The starting design was a nanobody set against a helical surface of its target, a bacterial antibiotic biosynthesis monooxygenase. All structures and outcomes described here came from computation, and none was measured in an experiment.

Target sequence: MSNALTWIVLMSVRDGELDNARTLMREMVESTQAEPGTLAYEWFLTEDSSTCHLYERYADSDAAMVHIGTFGQKYAERFMGCFEPTNVHVYGEPSAEARTALDEFDATYFGTFGGFFR

Starting nanobody, numbered sequentially rather than by an antibody scheme: QVQLQESGGGLVQPGGSLRLSCAASGDIFSIFIVGWYRQSPGKQRELVATIFSSGYTAHVYSVKGRFTISRENAKNAWYLQMNSLKPEDTGVYYCHAVDRGFKSSWGQGTQVTVSS

This is the structural model for those sequences.
Amino acid sequence: MSNALTWIVLMSVRDGELDNARTLMREMVESTQAEPGTLAYEWFLTEDSSTCHLYERYADSDAAMVHIGTFGQKYAERFMGCFEPTNVHVYGEPSAEARTALDEFDATYFGTFGGFFR
Amino acid sequence: QVQLQESGGGLVQPGGSLRLSCAASGDIFSIFIVGWYRQSPGKQRELVATIFSSGYTAHVYSVKGRFTISRENAKNAWYLQMNSLKPEDTGVYYCHAVDRGFKSSWGQGTQVTVSS
């Protein structure tokens, strides 16, 4: 089994905030590209732009912690102004530290059942 | 609400060390993460180190190995130990806390000047 940690953030875009959300997303993507342990960081929007899913994949829990720290410090307050998160679904086996941090987002955890990632 | 106050800045020669302190008051048990930012003259404020309530720490590449963020629970204080200081480390250093509701609190900043 890989040490990789993946999660999906399910959220709505707050009324009237789409332009701010787009600006913030671009800033967060640029910041996240500099993180050597972040393997995937993809934002998806419904056609009416009301619902947004963010797919994230990290090489391991330490890589995830780097991102969570940056998010919390730089982006969390603005993020909550643009989006309303409804669920965070975490896939893999987070370390104790990563689980403690992800619990702050009311995460639901799914352990590995099978399969592979290339 | 959390109130933050930095201290420990000053003038130091290249290669020297400083320890910055950030004292917290108010609703300190709600704090999720604390970080140190620096702002060099003419530049934007940049995050240099983060510590989670669990004690887990992260540092940006440019200061890794030279700076260490830490916490002293008994004093409700956080520290940035800065070693092997360089002129490019000159700037105003800010303590920043984010609570479990994701609200930010900032200190007023403390000046660090690295010069011969």

All three binding loops took part. In CDR1, F32 rested on target A101, E104 and F105, and I33 on target G72 and Q73. In CDR2, F52 and Y56 met the area around target M65. In CDR3, F102 lay against target A76, M80 and F105, R100 formed a salt bridge with target E104, and S104 hydrogen-bonded to target E77. Binder H96 and framework residues Y37 and L47 gathered around target Q73.

Each candidate was made from the best design so far, called the parent, and compared with it.

## Candidate 1: S54D/Y56F

Both edits fell in CDR2. S54 had no steady contact, while Y56 hydrogen-bonded to target D62 and lay against target M65 and E97. The predicted outcome was a large loss of binding, and the complex could not be modelled with confidence. Phenylalanine lacks the hydroxyl to bond with D62, and aspartate adds negative charge near an acidic surface, so either could have been responsible.

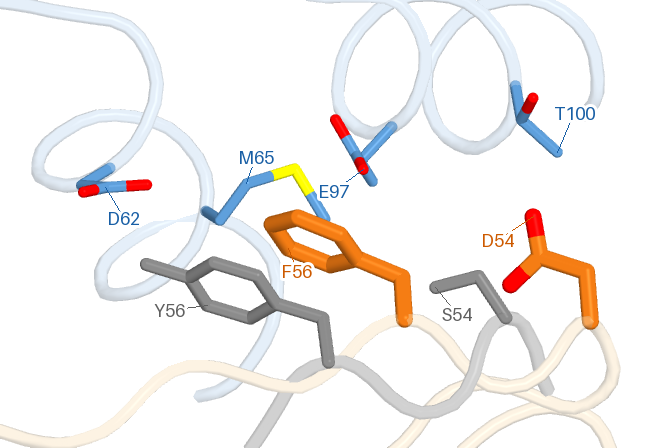
S54D/Y56F is shown with target D62, M65, E97 and T100, with old side chains in gray, new ones in orange and target residues in blue. Only one of the repeated predictions is pictured each time, with dashes for its possible hydrogen bonds; a bond that most other predictions lack is treated as absent in the text.

## Candidate 2: V98L/F102L

In CDR3, V98 grazed target G72 and Q73, and F102 covered target A76, M80 and F105. This variant was predicted to bind far less tightly than the parent, and no reliable pose emerged. Crowding at 98 and loss of the broad ring at 102 were both plausible causes.

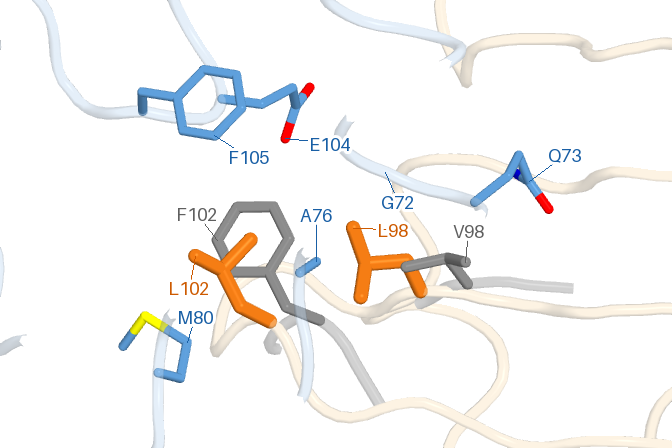
V98L/F102L is shown with target G72, Q73, A76, M80, E104 and F105.

## Candidate 3: S54V

This edit put a branched, nonpolar side chain in place of the CDR2 serine, which had no lasting contact. The modelled complex was much looser than the parent's. V54 touched target T100, but binder Y56 lost its contact with target E97. Valine may have disturbed the loop, although these small changes hardly explained so large a drop.

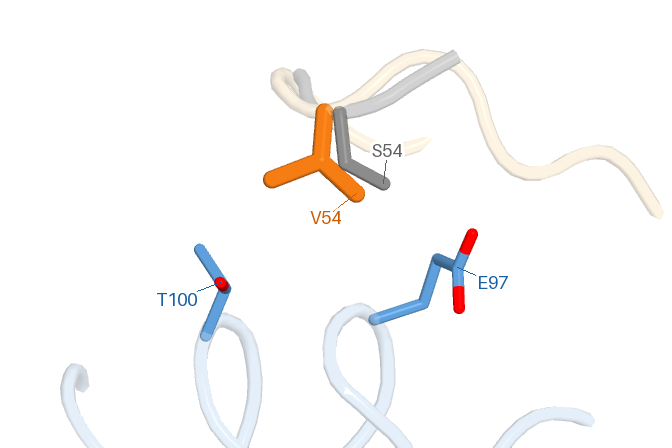
S54V is shown with target E97 and T100.

## Candidate 4: A58L/D99L

Neither A58 in CDR2 nor D99 in CDR3 engaged the target steadily. With both changed to leucine, predicted affinity improved, and this candidate became the parent. L58 reached target V66, binder T50 gained a hydrogen bond to target Q73, and L99 still made no steady contact. The new hydrophobic contact may have helped, as may removing a negative charge near an acidic target, but the edits were never tested separately.

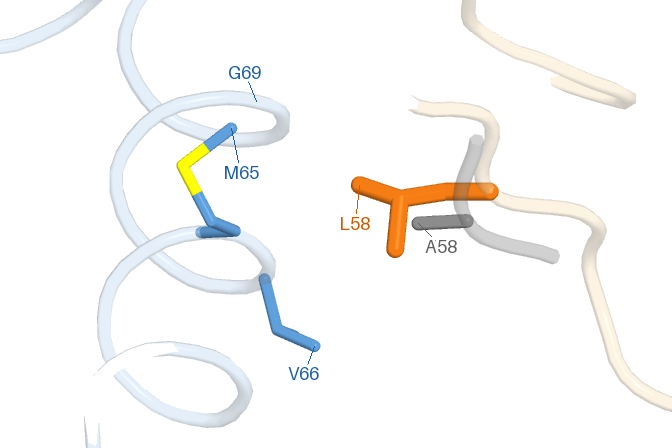
A58L is shown with target M65, V66 and G69.

## Candidate 5: F102Y

This edit added a hydroxyl to the CDR3 ring lying on target A76, M80 and F105. It left the nanobody a weaker binder in the prediction. Y102 kept all three contacts and added a hydrogen bond to the backbone of target E104. That bond may not have repaid the cost of stripping water from a hydroxyl in a largely nonpolar patch.

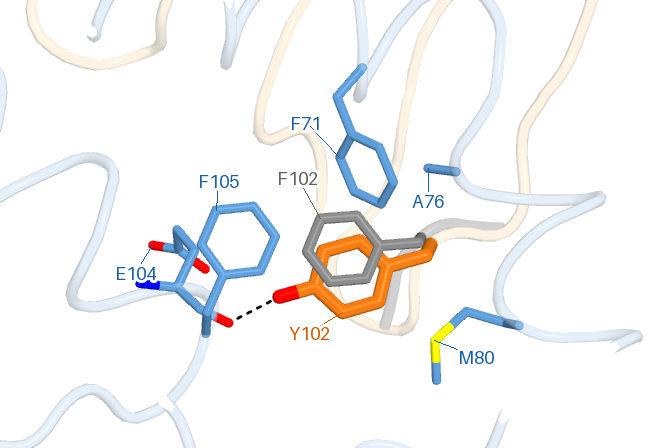
F102Y is shown with target F71, A76, M80, E104 and F105.

## Candidate 6: I33L

In the parent, I33 of CDR1 leaned on target Q73. The computed result of I33L was a gain in binding, and the edit was carried forward. L33 sat against target G72 instead, and the hydrogen bond from binder T50 to target Q73 disappeared. Glycine leaves a helix backbone exposed, and leucine, which branches farther out than isoleucine, probably fitted that surface better.

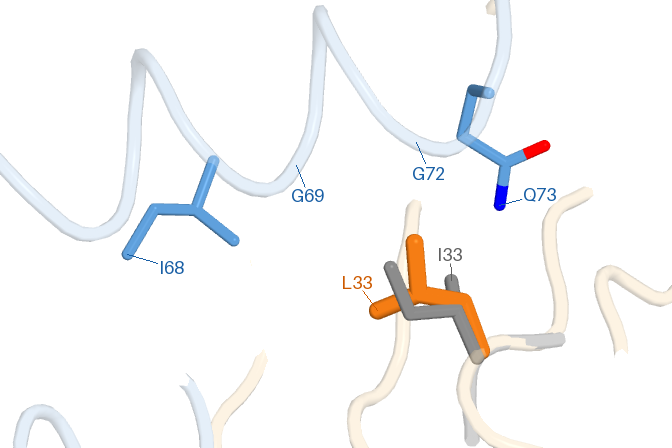
I33L is shown with target I68, G69, G72 and Q73.

## Candidate 7: Y56K

Lysine replaced the CDR2 tyrosine that bonded to target D62 and rested on target M65 and E97. The variant was expected to bind much less tightly than the parent, and its placement was uncertain. A positive charge might seem suited to two acidic neighbours, but a flexible chain probably could not replace a flat ring holding a hydroxyl in position.

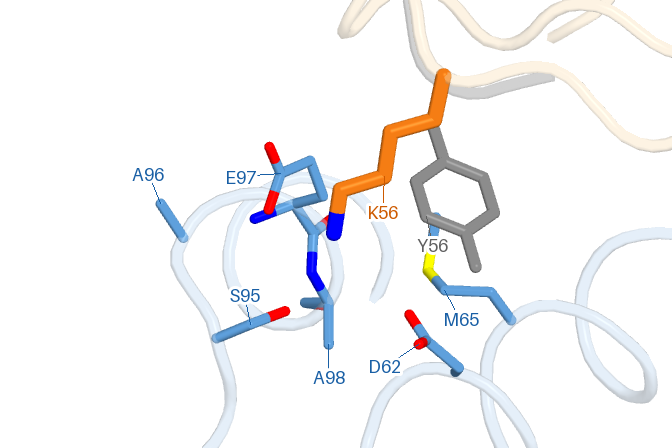
Y56K, laid onto the parent's pose, is shown with target D62, M65 and E97.

## Candidate 8: S54R

By now S54 in CDR2 brushed target E97 and T100. With arginine there, the complex was predicted to be far looser. The binder adopted a different pose, in which R54 hydrogen-bonded to target D103 and E104 and formed a salt bridge with target D106. The long, charged side chain was probably a poor fit for the original arrangement, and its new bonds did not compensate.

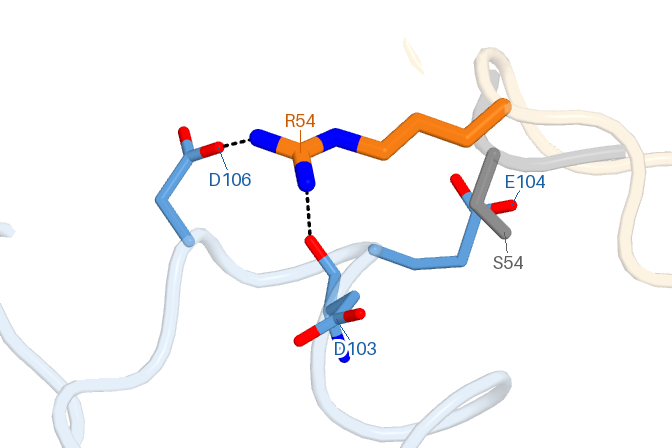
S54R is shown with target D103, E104 and D106, with the parent laid onto the new pose.

## Candidate 9: F32W

F32 in CDR1 lay against target A101 and E104. With tryptophan in its place, computed affinity rose, and this became the new parent. W32 left A101 and spanned target I68, G72, E104 and F105, while binder F102 gained contact with target E104. The larger ring appeared to bridge two helical stretches and cover more nonpolar surface.

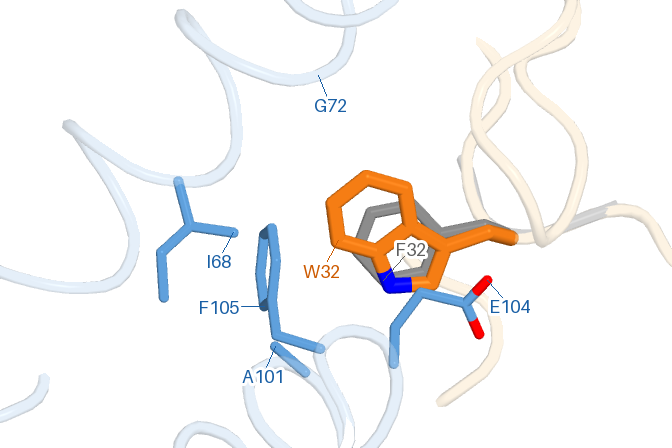
F32W is shown with target I68, G72, A101, E104 and F105.

## Candidate 10: T50H/F102Y

T50 in CDR2 touched target Q73, and F102 in CDR3 contacted target A76, M80, E104 and F105. Together the edits made a much weaker predicted binder. H50 touched target G69 and Q73, and Y102 again bonded to the target E104 backbone. Binder L33 picked up target G69, while binder R100 lost its packing against target E104. F102Y alone had cost less in an earlier parent, suggesting that the bulkier histidine added to the loss.

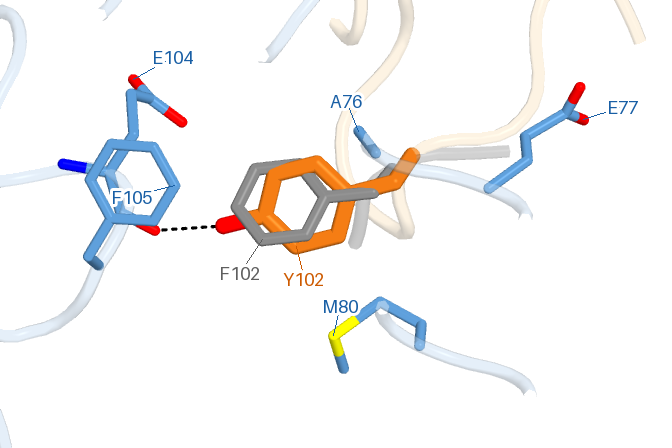
F102Y is shown with target A76, E77, M80, E104 and F105.

## Candidate 11: S54N

Asparagine replaced the CDR2 serine that skimmed target E97 and T100. The prediction was no real change in binding, so the parent stayed. N54 hydrogen-bonded to the backbone of target E97 and rested on target T100. Taken with the valine and arginine results, this suggested that the position tolerated compact, neutral, polar side chains.

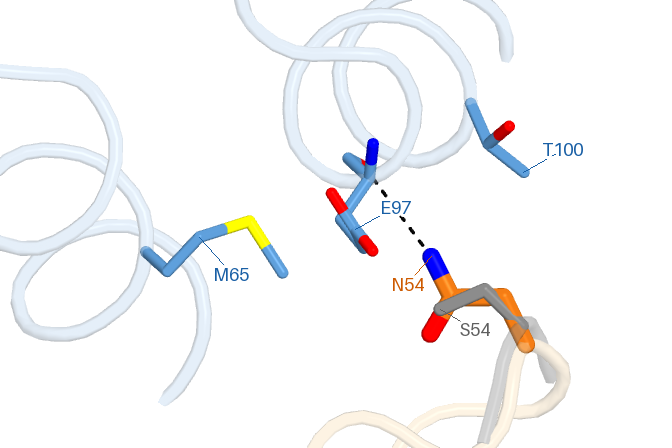
S54N is shown with target M65, E97 and T100.

## Candidate 12: T50A

This edit trimmed the CDR2 threonine that sat against target Q73. The variant was computed to bind far less tightly than the parent, with no dependable pose. Despite its modest contact, threonine may have supplied the size and polarity needed to seat Q73 or support the loop.

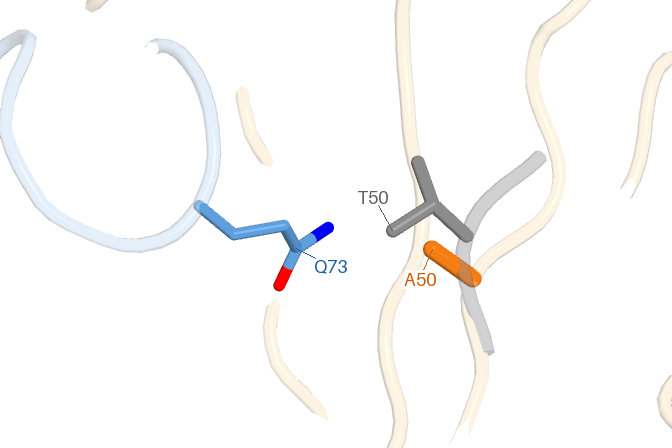
T50A is shown with target Q73.

## Candidate 13: G35I/T50L

G35 in CDR1 made only glancing contact with target Q73, while T50 in CDR2 pressed against it. The complex bearing both edits was predicted to be much looser, and its geometry remained unresolved. Two larger hydrophobic side chains may have crowded the polar glutamine, though neither could be blamed alone.

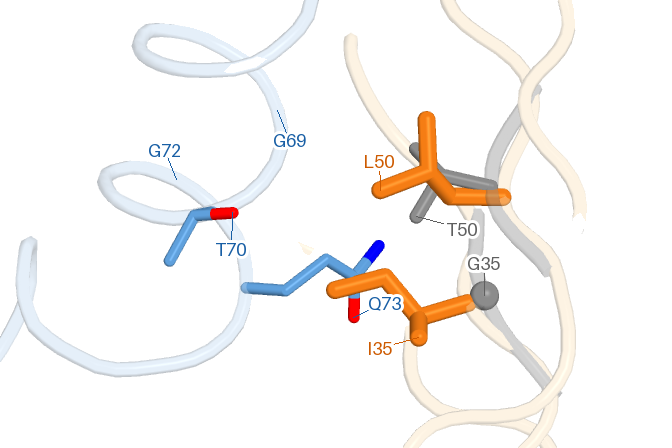
G35I/T50L, laid onto the parent's pose, is shown with target G69, T70, G72 and Q73.

## Candidate 14: G101L/F102D

In CDR3, G101 lightly touched target M80 and E104, and F102 covered target A76, M80, E104 and F105. Modelled affinity declined for the double variant. L101 took over contacts with M80, E104 and F105, while D102 kept only M80. Binder R100 lost both its packing and its salt bridge with target E104. Leucine may have partly replaced the ring, but aspartate seemed ill suited to a nonpolar patch bordered by glutamates.

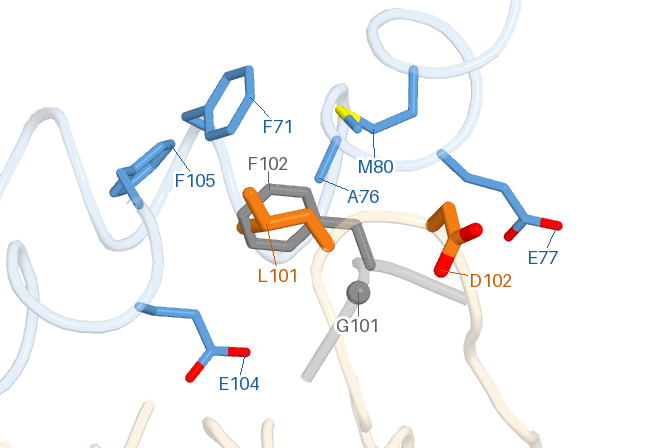
G101L/F102D is shown with target A76, E77, M80, E104 and F105.

## Candidate 15: F52R

F52 in CDR2 nestled among target M65, I68, G69 and A101. Arginine there left a far weaker binder by prediction. The pose changed, with R52 bonding to the backbone of target G72 and forming a salt bridge with target E77. The original nonpolar site probably offered no partner for a buried charge.

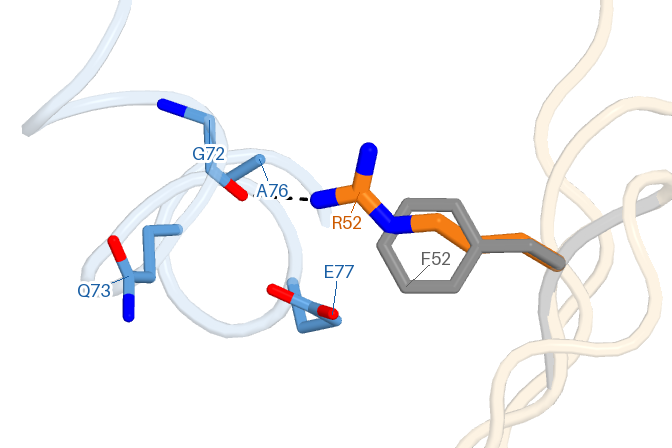
F52R is shown with target G72, Q73, A76 and E77, with the parent laid onto the new pose.

## Candidate 16: Y56K/V98Q

Y56 in CDR2 still engaged target D62, M65 and E97, and V98 in CDR3 now rested on target Q73. The computed outcome was a large loss of binding, without a trustworthy pose. Y56K alone had done much the same in an earlier parent, so little could be learned about V98Q.

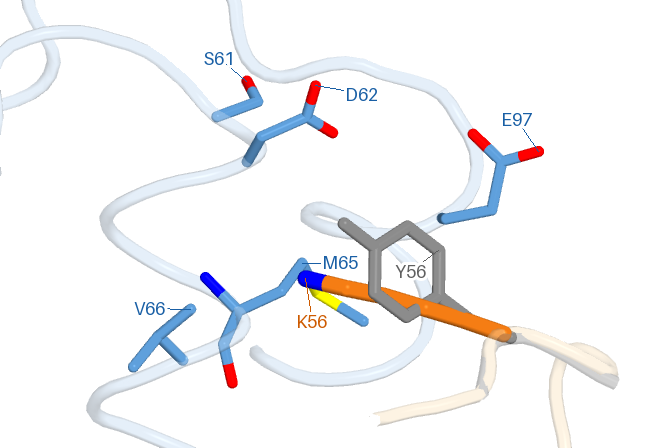
Y56K, laid onto the parent's pose, is shown with target D62, M65, V66 and E97.

## Candidate 17: F52Y

This edit added a hydroxyl to the CDR2 ring seated among target M65, I68, G69 and A101. The variant was predicted to bind much less tightly than the parent. The pose shifted, and Y52 instead touched target V66 and hydrogen-bonded to target T70. Binder W32 traded target G72, E104 and F105 for M65 and A101, and binder L33 gained target G69. As with arginine, the site seemed unable to house a longer side chain with a polar tip.

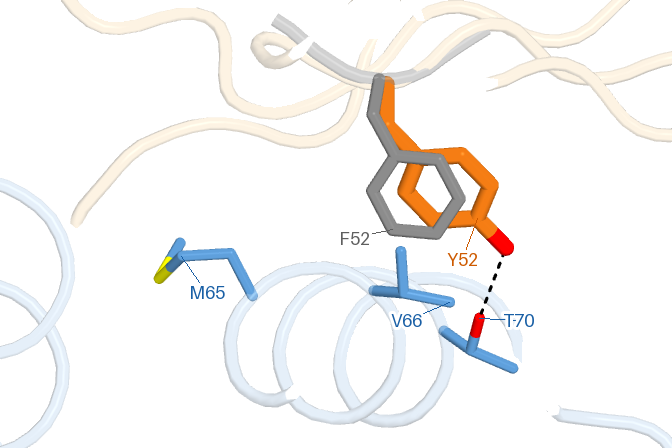
F52Y is shown with target M65, V66 and T70, with the parent laid onto the new pose.

## What the target wanted

The best design was candidate 9, carrying F32W/I33L/A58L/D99L. It was predicted to bind far better than the start, with a confidently modelled interface.

Its sequence: QVQLQESGGGLVQPGGSLRLSCAASGDIFSIWLVGWYRQSPGKQRELVATIFSSGYTLHVYSVKGRFTISRENAKNAWYLQMNSLKPEDTGVYYCHAVLRGFKSSWGQGTQVTVSS

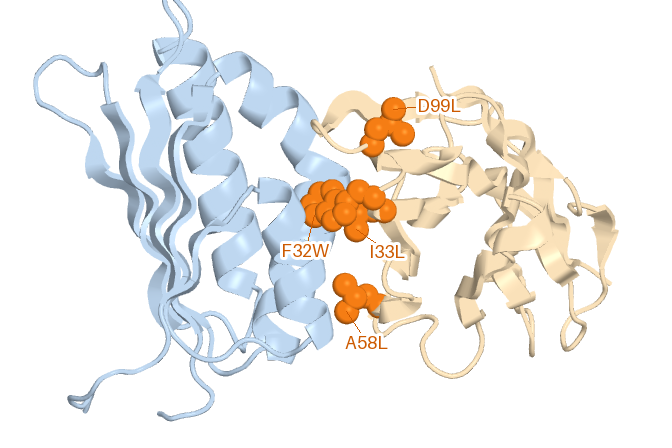
The whole final complex is shown with the target in pale blue, the binder in pale orange and side chains that differ from the start as orange spheres.

The predictions favored aromatic rings over the target's nonpolar patches: binder W32 across I68, G72, E104 and F105, binder F52 among M65, I68, G69 and A101, and binder F102 on A76, M80 and F105. Binder Y56 supplied both a ring against target M65 and a hydroxyl for target D62. Leucine suited binder position 33, against target G72. Binder L58 reached target V66, although its benefit was never separated from that of D99L.

Around target Q73, the predictions favored keeping binder T50, whose replacements all appeared in much poorer candidates. Binder Y37, L47, H96 and V98 completed that cluster, while binder R100 and S104 paired with target E104 and E77. Of these six, only V98 was edited, and never alone.

The predictions argued against polar or charged replacements at binder 52 and 102, lysine at 56, and valine or arginine at 54, where serine or asparagine served. New hydrogen bonds and salt bridges repeatedly appeared in weaker predicted binders, so the better guide was close nonpolar packing that preserved the existing pose.